The target is a glutathione binding-like protein from Pseudomonadota, and the binder is a nanobody; residues in each are numbered sequentially along the chain shown, not by an antibody scheme.

Target sequence: KPTAEQDLLNYRYFMHFAEGSAMPPLVMKLVFNKVKRAPMPFFVKPIAKGIADKVLGSFVQPNIDAQLKFVEGELSARPWFAGAEFSAADVQMSFAAEAWAARSGAIEQYPKLKDFLARIHARPAYKKALERGGPYDLMS

Starting nanobody sequence: QVQLQESGGGLVQAGGSLRLSCAASGSIVSDYWITWYRQAPGKQREWVATMPLSGAILYASSVEGRFTLSRDNAKNTVYLQMNSLKPEDTAVYYCNLKDFLGNYWGQGTQVTVSS

Predicted starting complex, target first:
């Protein structure tokens, strides 16, 4: 059965997951998409696009897809990432979820994650996190 | 290099309206978390509204129902429509764009609401 100790372990796990696991592939996706859109000579453009698409398709997107499947499973089992109660772990995870939804067409395949985003945007604690500067300030 | 220019501030009587604009160059506004902040003299900077990368636009309780944040991607411009203005809304308003790599601010535009 759930305990406060188990909720604390889930809390610590998802605080780490948001910062150490979810964000790096999202940052890589941002960087390589910016590379594809950067000004460059016309003959360089297809080479830059080819490299970026290869990295995105071979490494970045599969990691994101695996994370989406994992997170959907967790939200199928629990209403919030740490347990029955909302916590700071949910705020940290929400910024990754916003990026997944904005930059991946796959969010429609993950109804629990969509529901999670709707629920968390309604919470006062989420507004407090935004007052502190959004996703980057939560890591301090 | 991302640059932001706010405009649309000014003097208005209580109950009036203003629309602030934040024109961006060097990047596309839809790639960012978009936030407006305000700061009155001698006070801490206060969060006003945020358009997350996805999901609903969020407003501070002090402005909810009165202010509307919007974006025009074709003009690469963010707007803050401020209705039913109160003297308490007097402040310098700052546009902020943030992503995982950078945090960009405008110079601010003064809004003064007289009673």
């Amino acid at each position: 059965k759930p305990t406060a100790e188990q909720d604390l372990l889930n809390y610590r796990y998802f605080m780490h997951f948001a910062e150490g696991s979810a964000m790096p592939p999202l940052v890589m996706k941002l960087v390589f998409n910016k590379v594809k859109r950067a000004p460059m000579p016309f003959f360089v453009k297809p080479i830059a696009k080819g490299i970026a698409d290869k990295v995105l398709g071979s490494f970045v997107q599969p990691n994101i897809d695996a994370q989406l499947k994992f997170v959907e499973g967790e939200l199928s089992a629990r209403p919030w990432f740490a347990g029955a109660e909302f916590s700071a772990a949910d705020v940290q995870m929400s910024f990754a979820a916003e990026a997944w939804a904005a930059r991946s067409g796959a969010i429609e395949q993950y109804p629990k994650l969509k529901d999670f985003l709707a629920r968390i945007h309604a919470r006062p604690a989420y507004k407090k996190a935004l007052e502190r500067g959004g996703p980057y300030d939560l890591m301090s | 290099q991302v640059q932001l220019q706010e405009s649309g501030g000014g003097l208005v009587q209580a109950g009036g309206s203003l629309r602030l604009s934040c024109a961006a160059s060097g990047s596309i506004v839809s790639d960012y978390w978009i936030t407006w902040y305000r700061q009155a003299p001698g006070k801490q900077r206060e969060w006003v509204a945020t358009m997350p990368l996805s999901g609903a636009i969020l407003y501070a309780s002090s402005v909810e129902g009165r202010f509307t944040l919007s974006r025009d991607n074709a003009k690469n411009t963010v707007y803050l429509q401020m209705n039913s203005l109160k003297p308490e809304d007097t402040a310098v308003y700052y546009c902020n764009l943030k992503d995982f790599l950078g945090n960009y601010w405008g110079q601010g535009t003064q809004v003064t609401v007289s009673s």

Every structure and every verdict on binding here comes from computational prediction; none has been measured.

What happens if Trp33, in the first binding loop (CDR1) of the starting nanobody, becomes phenylalanine: Trp33Phe? The variant is expected to be a much weaker binder, so the working design, meaning the best so far, stays as it is. Trp33 packs on the target's Phe95, Glu98 and Pro135 and hydrogen-bonds to Glu98. With Phe33, the model no longer settles on a reliable placement. A likely reason is that phenylalanine keeps an aromatic ring but has no polar group to offer Glu98.

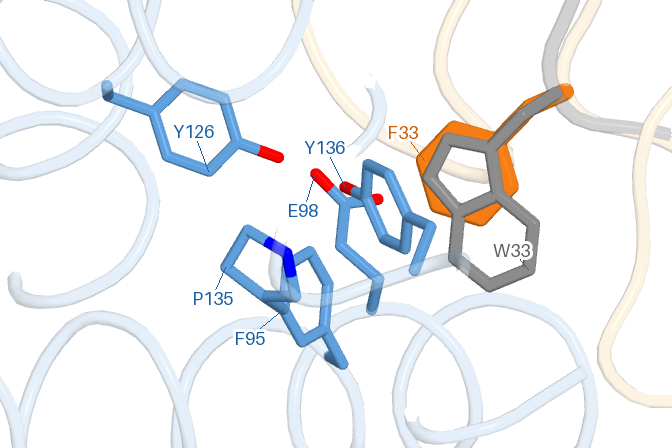
Trp33Phe in close-up, with the old side chain in gray, the new one in orange and the target's Phe95, Glu98, Tyr126, Pro135 and Tyr136 in blue. Only one of the repeated predictions is pictured each time, with dashes for its possible hydrogen bonds; the text goes by what most predictions agree on, which may be fewer bonds.

Next door in CDR1, how does Tyr32Gln fare, trading an aromatic side chain for a smaller polar one? It is expected to be a weaker binder, and Tyr32 stays. The tyrosine only grazes the target's Lys34, and the glutamine variant yields no dependable pose. So slight a contact does not explain the loss.

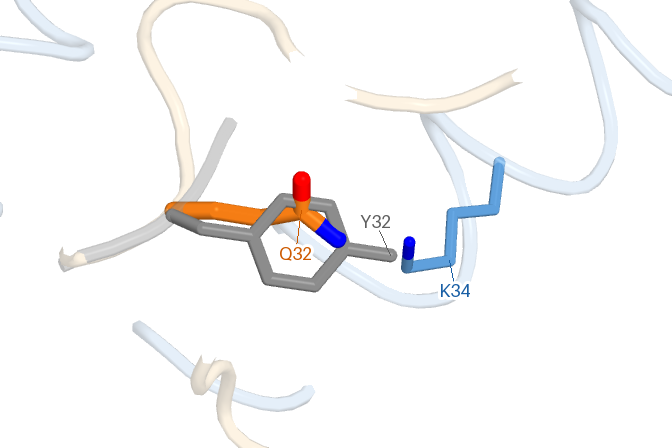
Tyr32Gln, with the variant laid onto the earlier design's pose, near the target's Lys34.

Does the charge on Asp31, also in CDR1, matter? Asp31Asn tests this with a side chain of nearly the same size but no charge. The variant is expected to be a much weaker binder and is set aside. Asp31 forms a salt bridge with the target's Arg37; after the replacement the predicted complex loses its definition. Since size hardly changes, the missing negative charge is the probable cause.

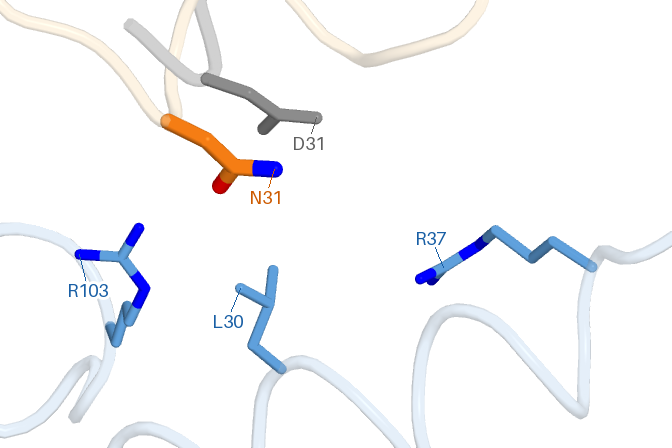
Asp31Asn in close-up, with the target's Leu30, Arg37 and Arg103.

In the second binding loop (CDR2), can Pro52 give way to a branched, greasy side chain, as in Pro52Ile? This variant, too, is expected to be a much weaker binder, and Pro52 remains. The proline packs on the target's His121, while the isoleucine variant has no pose to trust. Isoleucine's extra bulk may be awkward here, but the contacts alone do not account for so large a drop.

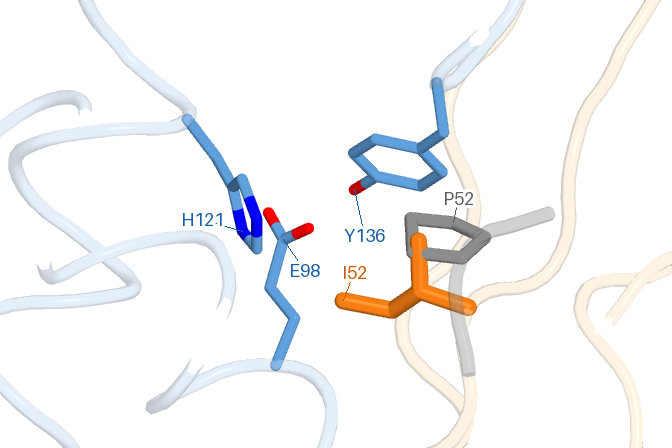
Pro52Ile in close-up, with the target's Glu98, His121 and Tyr136.

A little further along CDR2, what does Ala56Pro do? It is expected to be a stronger binder, and Pro56 is carried forward into the working design. Ala56 merely brushes the target's His121, whereas Pro56 packs against it. Nearby, Leu53 gains packing on Ala102, and the backbone of Ser54 gains hydrogen bonds to Glu98 and His121. Pro52 gives up its own packing on His121. The larger nonpolar surface of proline plausibly suits the flat ring of that histidine.

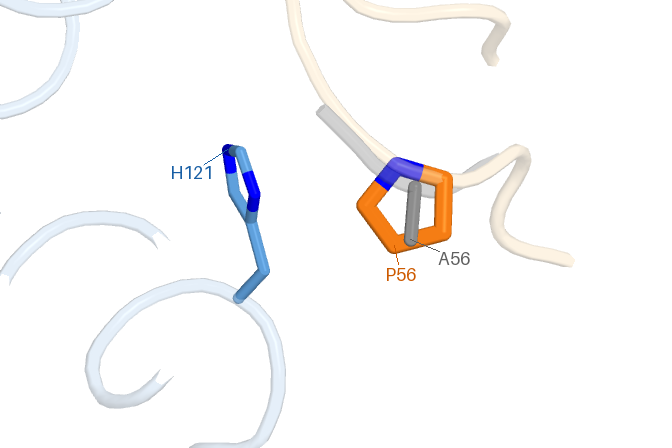
Ala56Pro in close-up, with the target's His121.

Now the third binding loop (CDR3): can a flexible, nonpolar methionine stand in for the aromatic ring of Phe100, as Phe100Met? The variant is expected to be a weaker binder, so Phe100 stays. Phe100 packs on the target's Met23, Leu26, Val27, Phe95, Ala99 and Tyr136, and its backbone pairs with that of Leu138. Met100 keeps Met23, Leu26, Val27 and Tyr136, but loses Phe95, Ala99 and the backbone pairing. Backbone hydrogen bonds from Leu53 and Ser54 to Glu98 also vanish, as does Lys98's packing on Pro135, though Trp33 gains Tyr136. Methionine is greasy enough, so the loss probably reflects the missing ring.

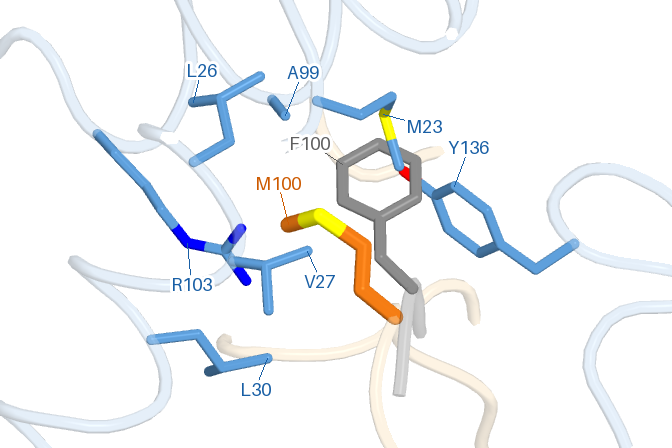
Phe100Met in close-up, with the target's Met23, Leu26, Val27, Leu30, Ala99, Arg103 and Tyr136.

Is there room for one more methyl group in CDR2, at Gly55Ala? The variant is expected to be a weaker binder, and the glycine is kept. Ala55 actually gains packing on the target's His121, which Gly55 only skims. In exchange, the backbone of Ser54 loses its hydrogen bond to His121, and Phe100 loses its packing on Phe95. The small added side chain may disturb its neighbors more than its own contact repays.

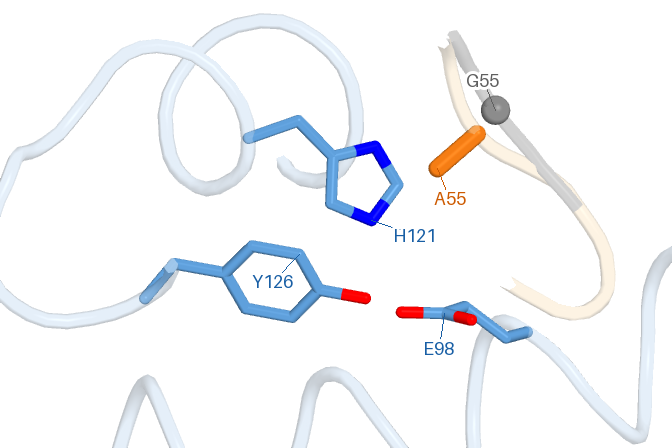
Gly55Ala in close-up, with the target's Glu98, His121 and Tyr126.

Toward the end of CDR2, what follows from exchanging an aliphatic side chain for an aromatic one, Leu58Phe? It is expected to be a stronger binder, and Phe58 joins Pro56 in the working design. Leu58 packs on the target's Tyr126 and Leu130; Phe58 keeps both and adds His121 and Lys127. The gain comes despite the loss of backbone hydrogen bonds from Leu53 to Glu98 and from Ser54 to Glu98 and His121. The broader aromatic surface is the likely benefit.

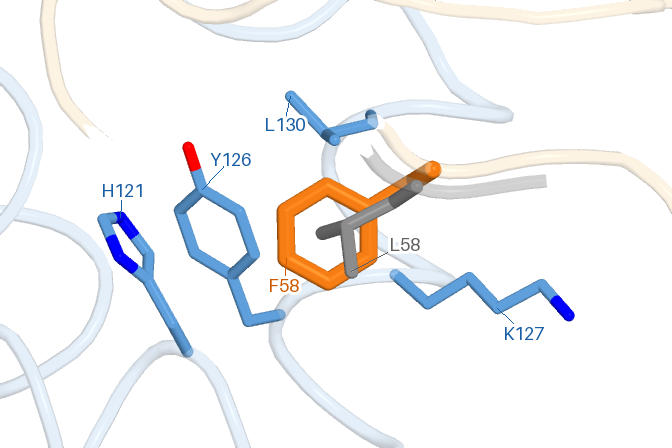
Leu58Phe in close-up, with the target's His121, Tyr126, Lys127 and Leu130.

What if three replacements arrive together: Trp33Tyr in CDR1, Ser54Thr in CDR2 and Asp99Trp in CDR3? The combination is expected to be a stronger binder, and all three are carried forward. Tyr33 keeps the packing on the target's Phe95, Glu98 and Pro135 and the hydrogen bond to Glu98. Thr54 adds packing on Ala101 and side-chain hydrogen bonds to the backbone of Glu98 and Ala102. Asp99 packs on Leu30 and has a salt bridge with Lys34; Trp99 gives up that bridge and packs on Met23, Leu26, Val27, Leu30, Ala99 and Arg103. Asp31 loses its salt bridge with Arg37, and Ile28 and Leu53 each lose a contact. The wide nonpolar cover from Trp99 is a plausible contributor, but nothing here separates the three effects.

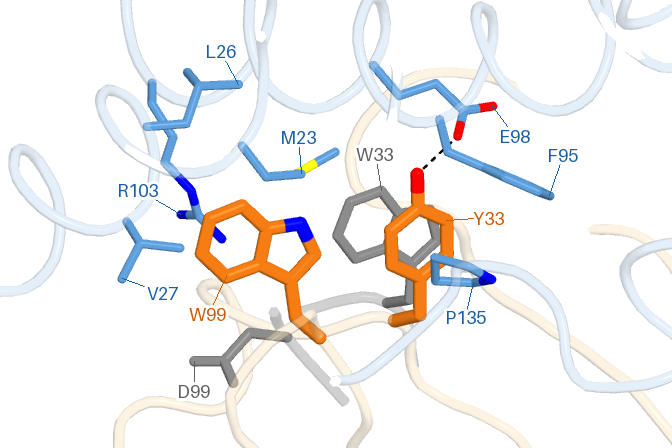
Trp33Tyr and Asp99Trp in close-up, with the target's Met23, Leu26, Val27, Phe95, Glu98, Arg103 and Pro135.

Can a long, positively charged side chain at the start of CDR1 find a use, as Ser27Arg? The variant is expected to bind about equally well, so Ser27 stays. Ser27 just touches the target's Lys34, and Arg27 makes no lasting contact with the target. Two positive charges have little reason to pair, which fits the lack of any gain.

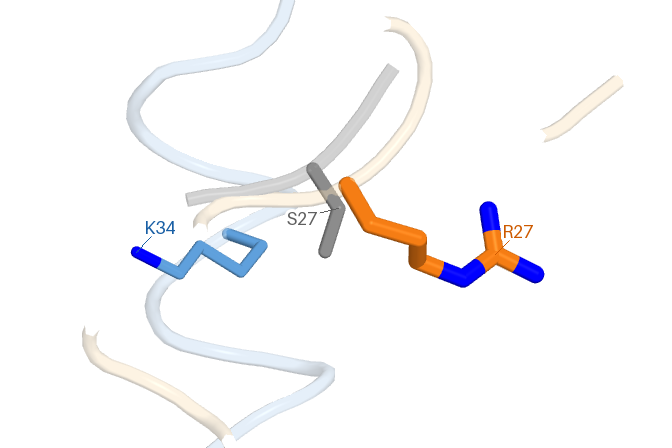
Ser27Arg in close-up, with the target's Lys34.

How does the working design respond to Pro52Leu, Thr54Ser and Trp99Asp together, the last two restoring starting residues? The variant is expected to be a much weaker binder and is not adopted. Leu52 packs on the target's Glu98, His121 and Tyr126, where Pro52 makes only light contact, and Ser54 still hydrogen-bonds to Glu98. Asp99 recovers the salt bridge with Lys34 but keeps only Leu30 from Trp99's broad packing. Tyr33 loses both its packing on Phe95 and its hydrogen bond to Glu98. Lost nonpolar cover at position 99 may weigh heavily, though the three replacements cannot be told apart.

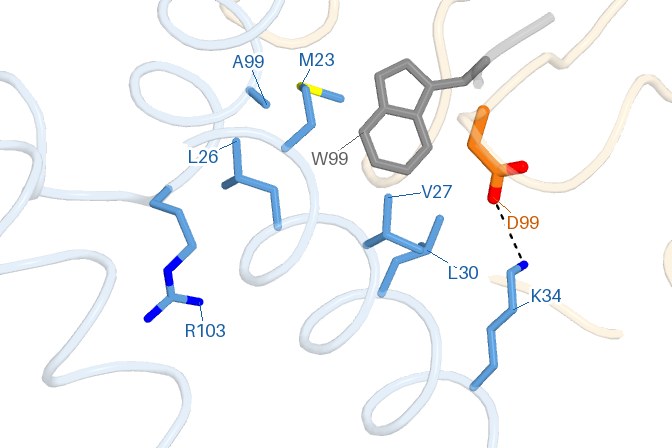
Trp99Asp in close-up, with the target's Met23, Leu26, Val27, Leu30, Lys34, Ala99 and Arg103.

And if Tyr33Phe accompanies Thr54Ser and Trp99Asp? This variant is also expected to be a much weaker binder, and the working design is unchanged. Phe33 still packs on the target's Phe95, Glu98 and Pro135, and adds Tyr136, but the hydrogen bond to Glu98 is gone. Ser54 and Asp99 are left with only light touches, and Asp99 does not form its salt bridge with Lys34. Phe100 also loses its contacts with Leu138. Phenylalanine's lack of a polar group probably contributes, although the blame is shared among three changes.

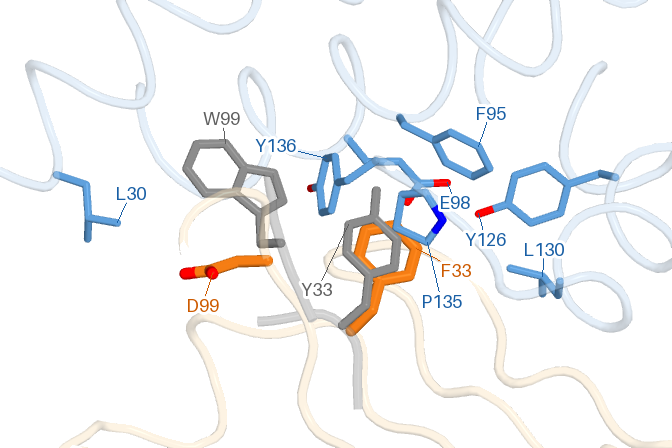
Tyr33Phe and Trp99Asp in close-up, with the target's Leu30, Phe95, Glu98, Tyr126, Leu130, Pro135 and Tyr136.

What if Thr54Ser and Trp99Asp come with Phe58Leu instead, returning three positions to their starting residues? The variant is expected to be a weaker binder, and Thr54, Phe58 and Trp99 all stay. Leu58 drops the target's His121 and Lys127. Asp99 again trades wide packing for Leu30 and a salt bridge with Lys34. Asp31 regains its salt bridge with Arg37, while Glu64 loses one with Lys127. The regained charge pairs apparently do not make up for the nonpolar contact given up, but no single replacement can be held responsible.

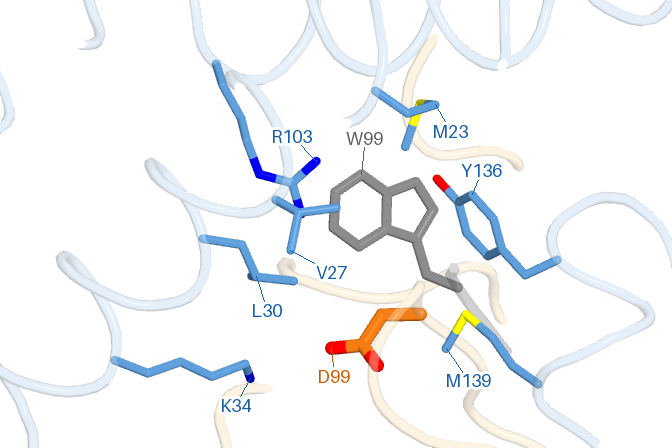
Trp99Asp in close-up, with the target's Met23, Val27, Leu30, Lys34, Arg103, Tyr136 and Met139.

Do Ser27Glu and Ile28Met in CDR1, combined with Pro52Ser in CDR2, change the picture? The variant is expected to be neither stronger nor weaker to any clear degree, so none of the three is adopted. Glu27 gains a salt bridge with the target's Lys34, as opposite charges allow. Met28 loses Ile28's faint touch on Arg37, and Ser52, like Pro52, makes only light contact. Elsewhere, Thr54 loses its hydrogen bond to the backbone of Glu98, Phe58 its packing on Lys127, and Lys98 its packing on Asp137. These losses may offset the new salt bridge.

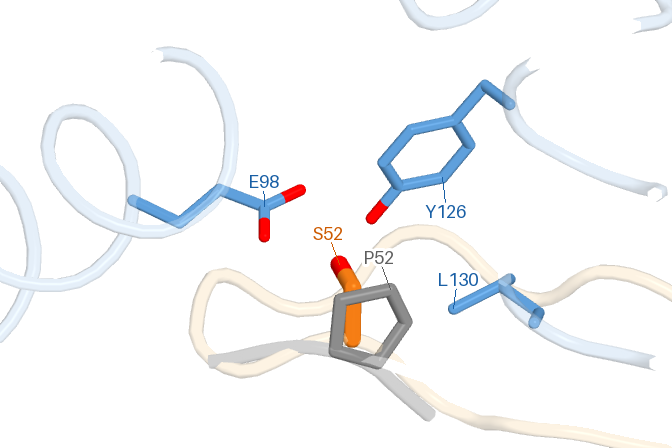
Pro52Ser in close-up, with the target's Glu98, Tyr126 and Leu130.

Finally, can a positive charge replace the aromatic ring in CDR2, as Phe58Arg? The variant is expected to be a much weaker binder, and Phe58 stays. The phenylalanine packs on the target's His121, Tyr126, Lys127 and Leu130; with Arg58, no placement can be relied on. Putting a positive charge beside Lys127, in place of a nonpolar ring, is the probable problem.

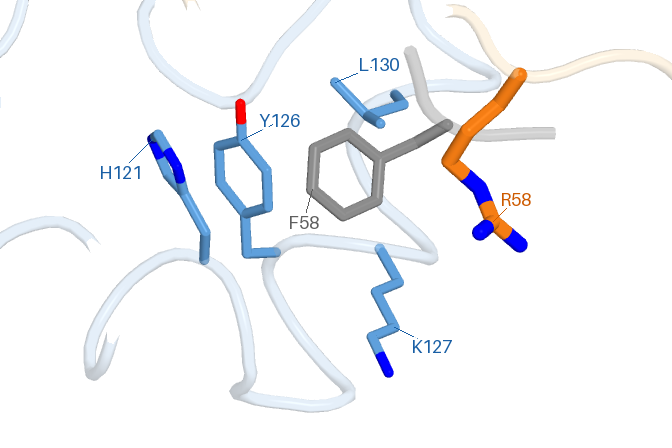
Phe58Arg in close-up, with the target's His121, Tyr126, Lys127 and Leu130.

The best design overall is therefore the one carrying Tyr33, Thr54, Pro56, Phe58 and Trp99, and it is expected to be a much stronger binder than the starting nanobody.

Final nanobody sequence: QVQLQESGGGLVQAGGSLRLSCAASGSIVSDYYITWYRQAPGKQREWVATMPLTGPIFYASSVEGRFTLSRDNAKNTVYLQMNSLKPEDTAVYYCNLKWFLGNYWGQGTQVTVSS

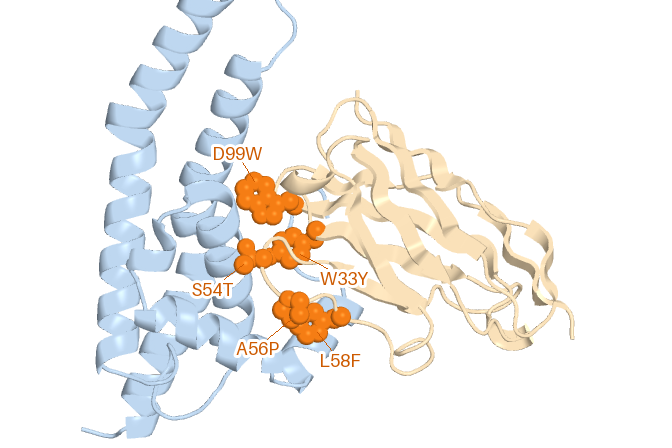
The whole final complex, with the target in pale blue, the binder in pale orange and the side chains that differ from the start as orange spheres.

What, then, does this target want from a binder? The predictions favor nonpolar, largely aromatic cover from CDR3. Phe100 does better than methionine on the surface around Met23 and Val27. Trp99 extends that cover to Leu30 and Ala99, and every variant that returns it to aspartate is predicted to be weaker, though always alongside Thr54Ser and a third change. Position 33 favors an aromatic ring that can also hydrogen-bond to Glu98: tryptophan and tyrosine both do this, while phenylalanine fares badly alone and in combination. In CDR2, Phe58 suits the patch formed by His121, Tyr126, Lys127 and Leu130, better than leucine and far better than arginine. Pro56 adds packing on His121, and Gly55 is best left small.

Charge matters too. The target offers Lys34, Arg37 and Arg103, and an acid at position 31 answers them: Asp31 bridges Arg37 at the start, and Lys34 and Arg103 in the final model. Removing that charge is predicted to be costly. Position 27 appears tolerant, with neither charge clearly helping. At position 52, isoleucine is best avoided and leucine is doubtful, while serine appears tolerable within a mixed change. Thr54 belongs to a favorable combination, but its own share remains unknown.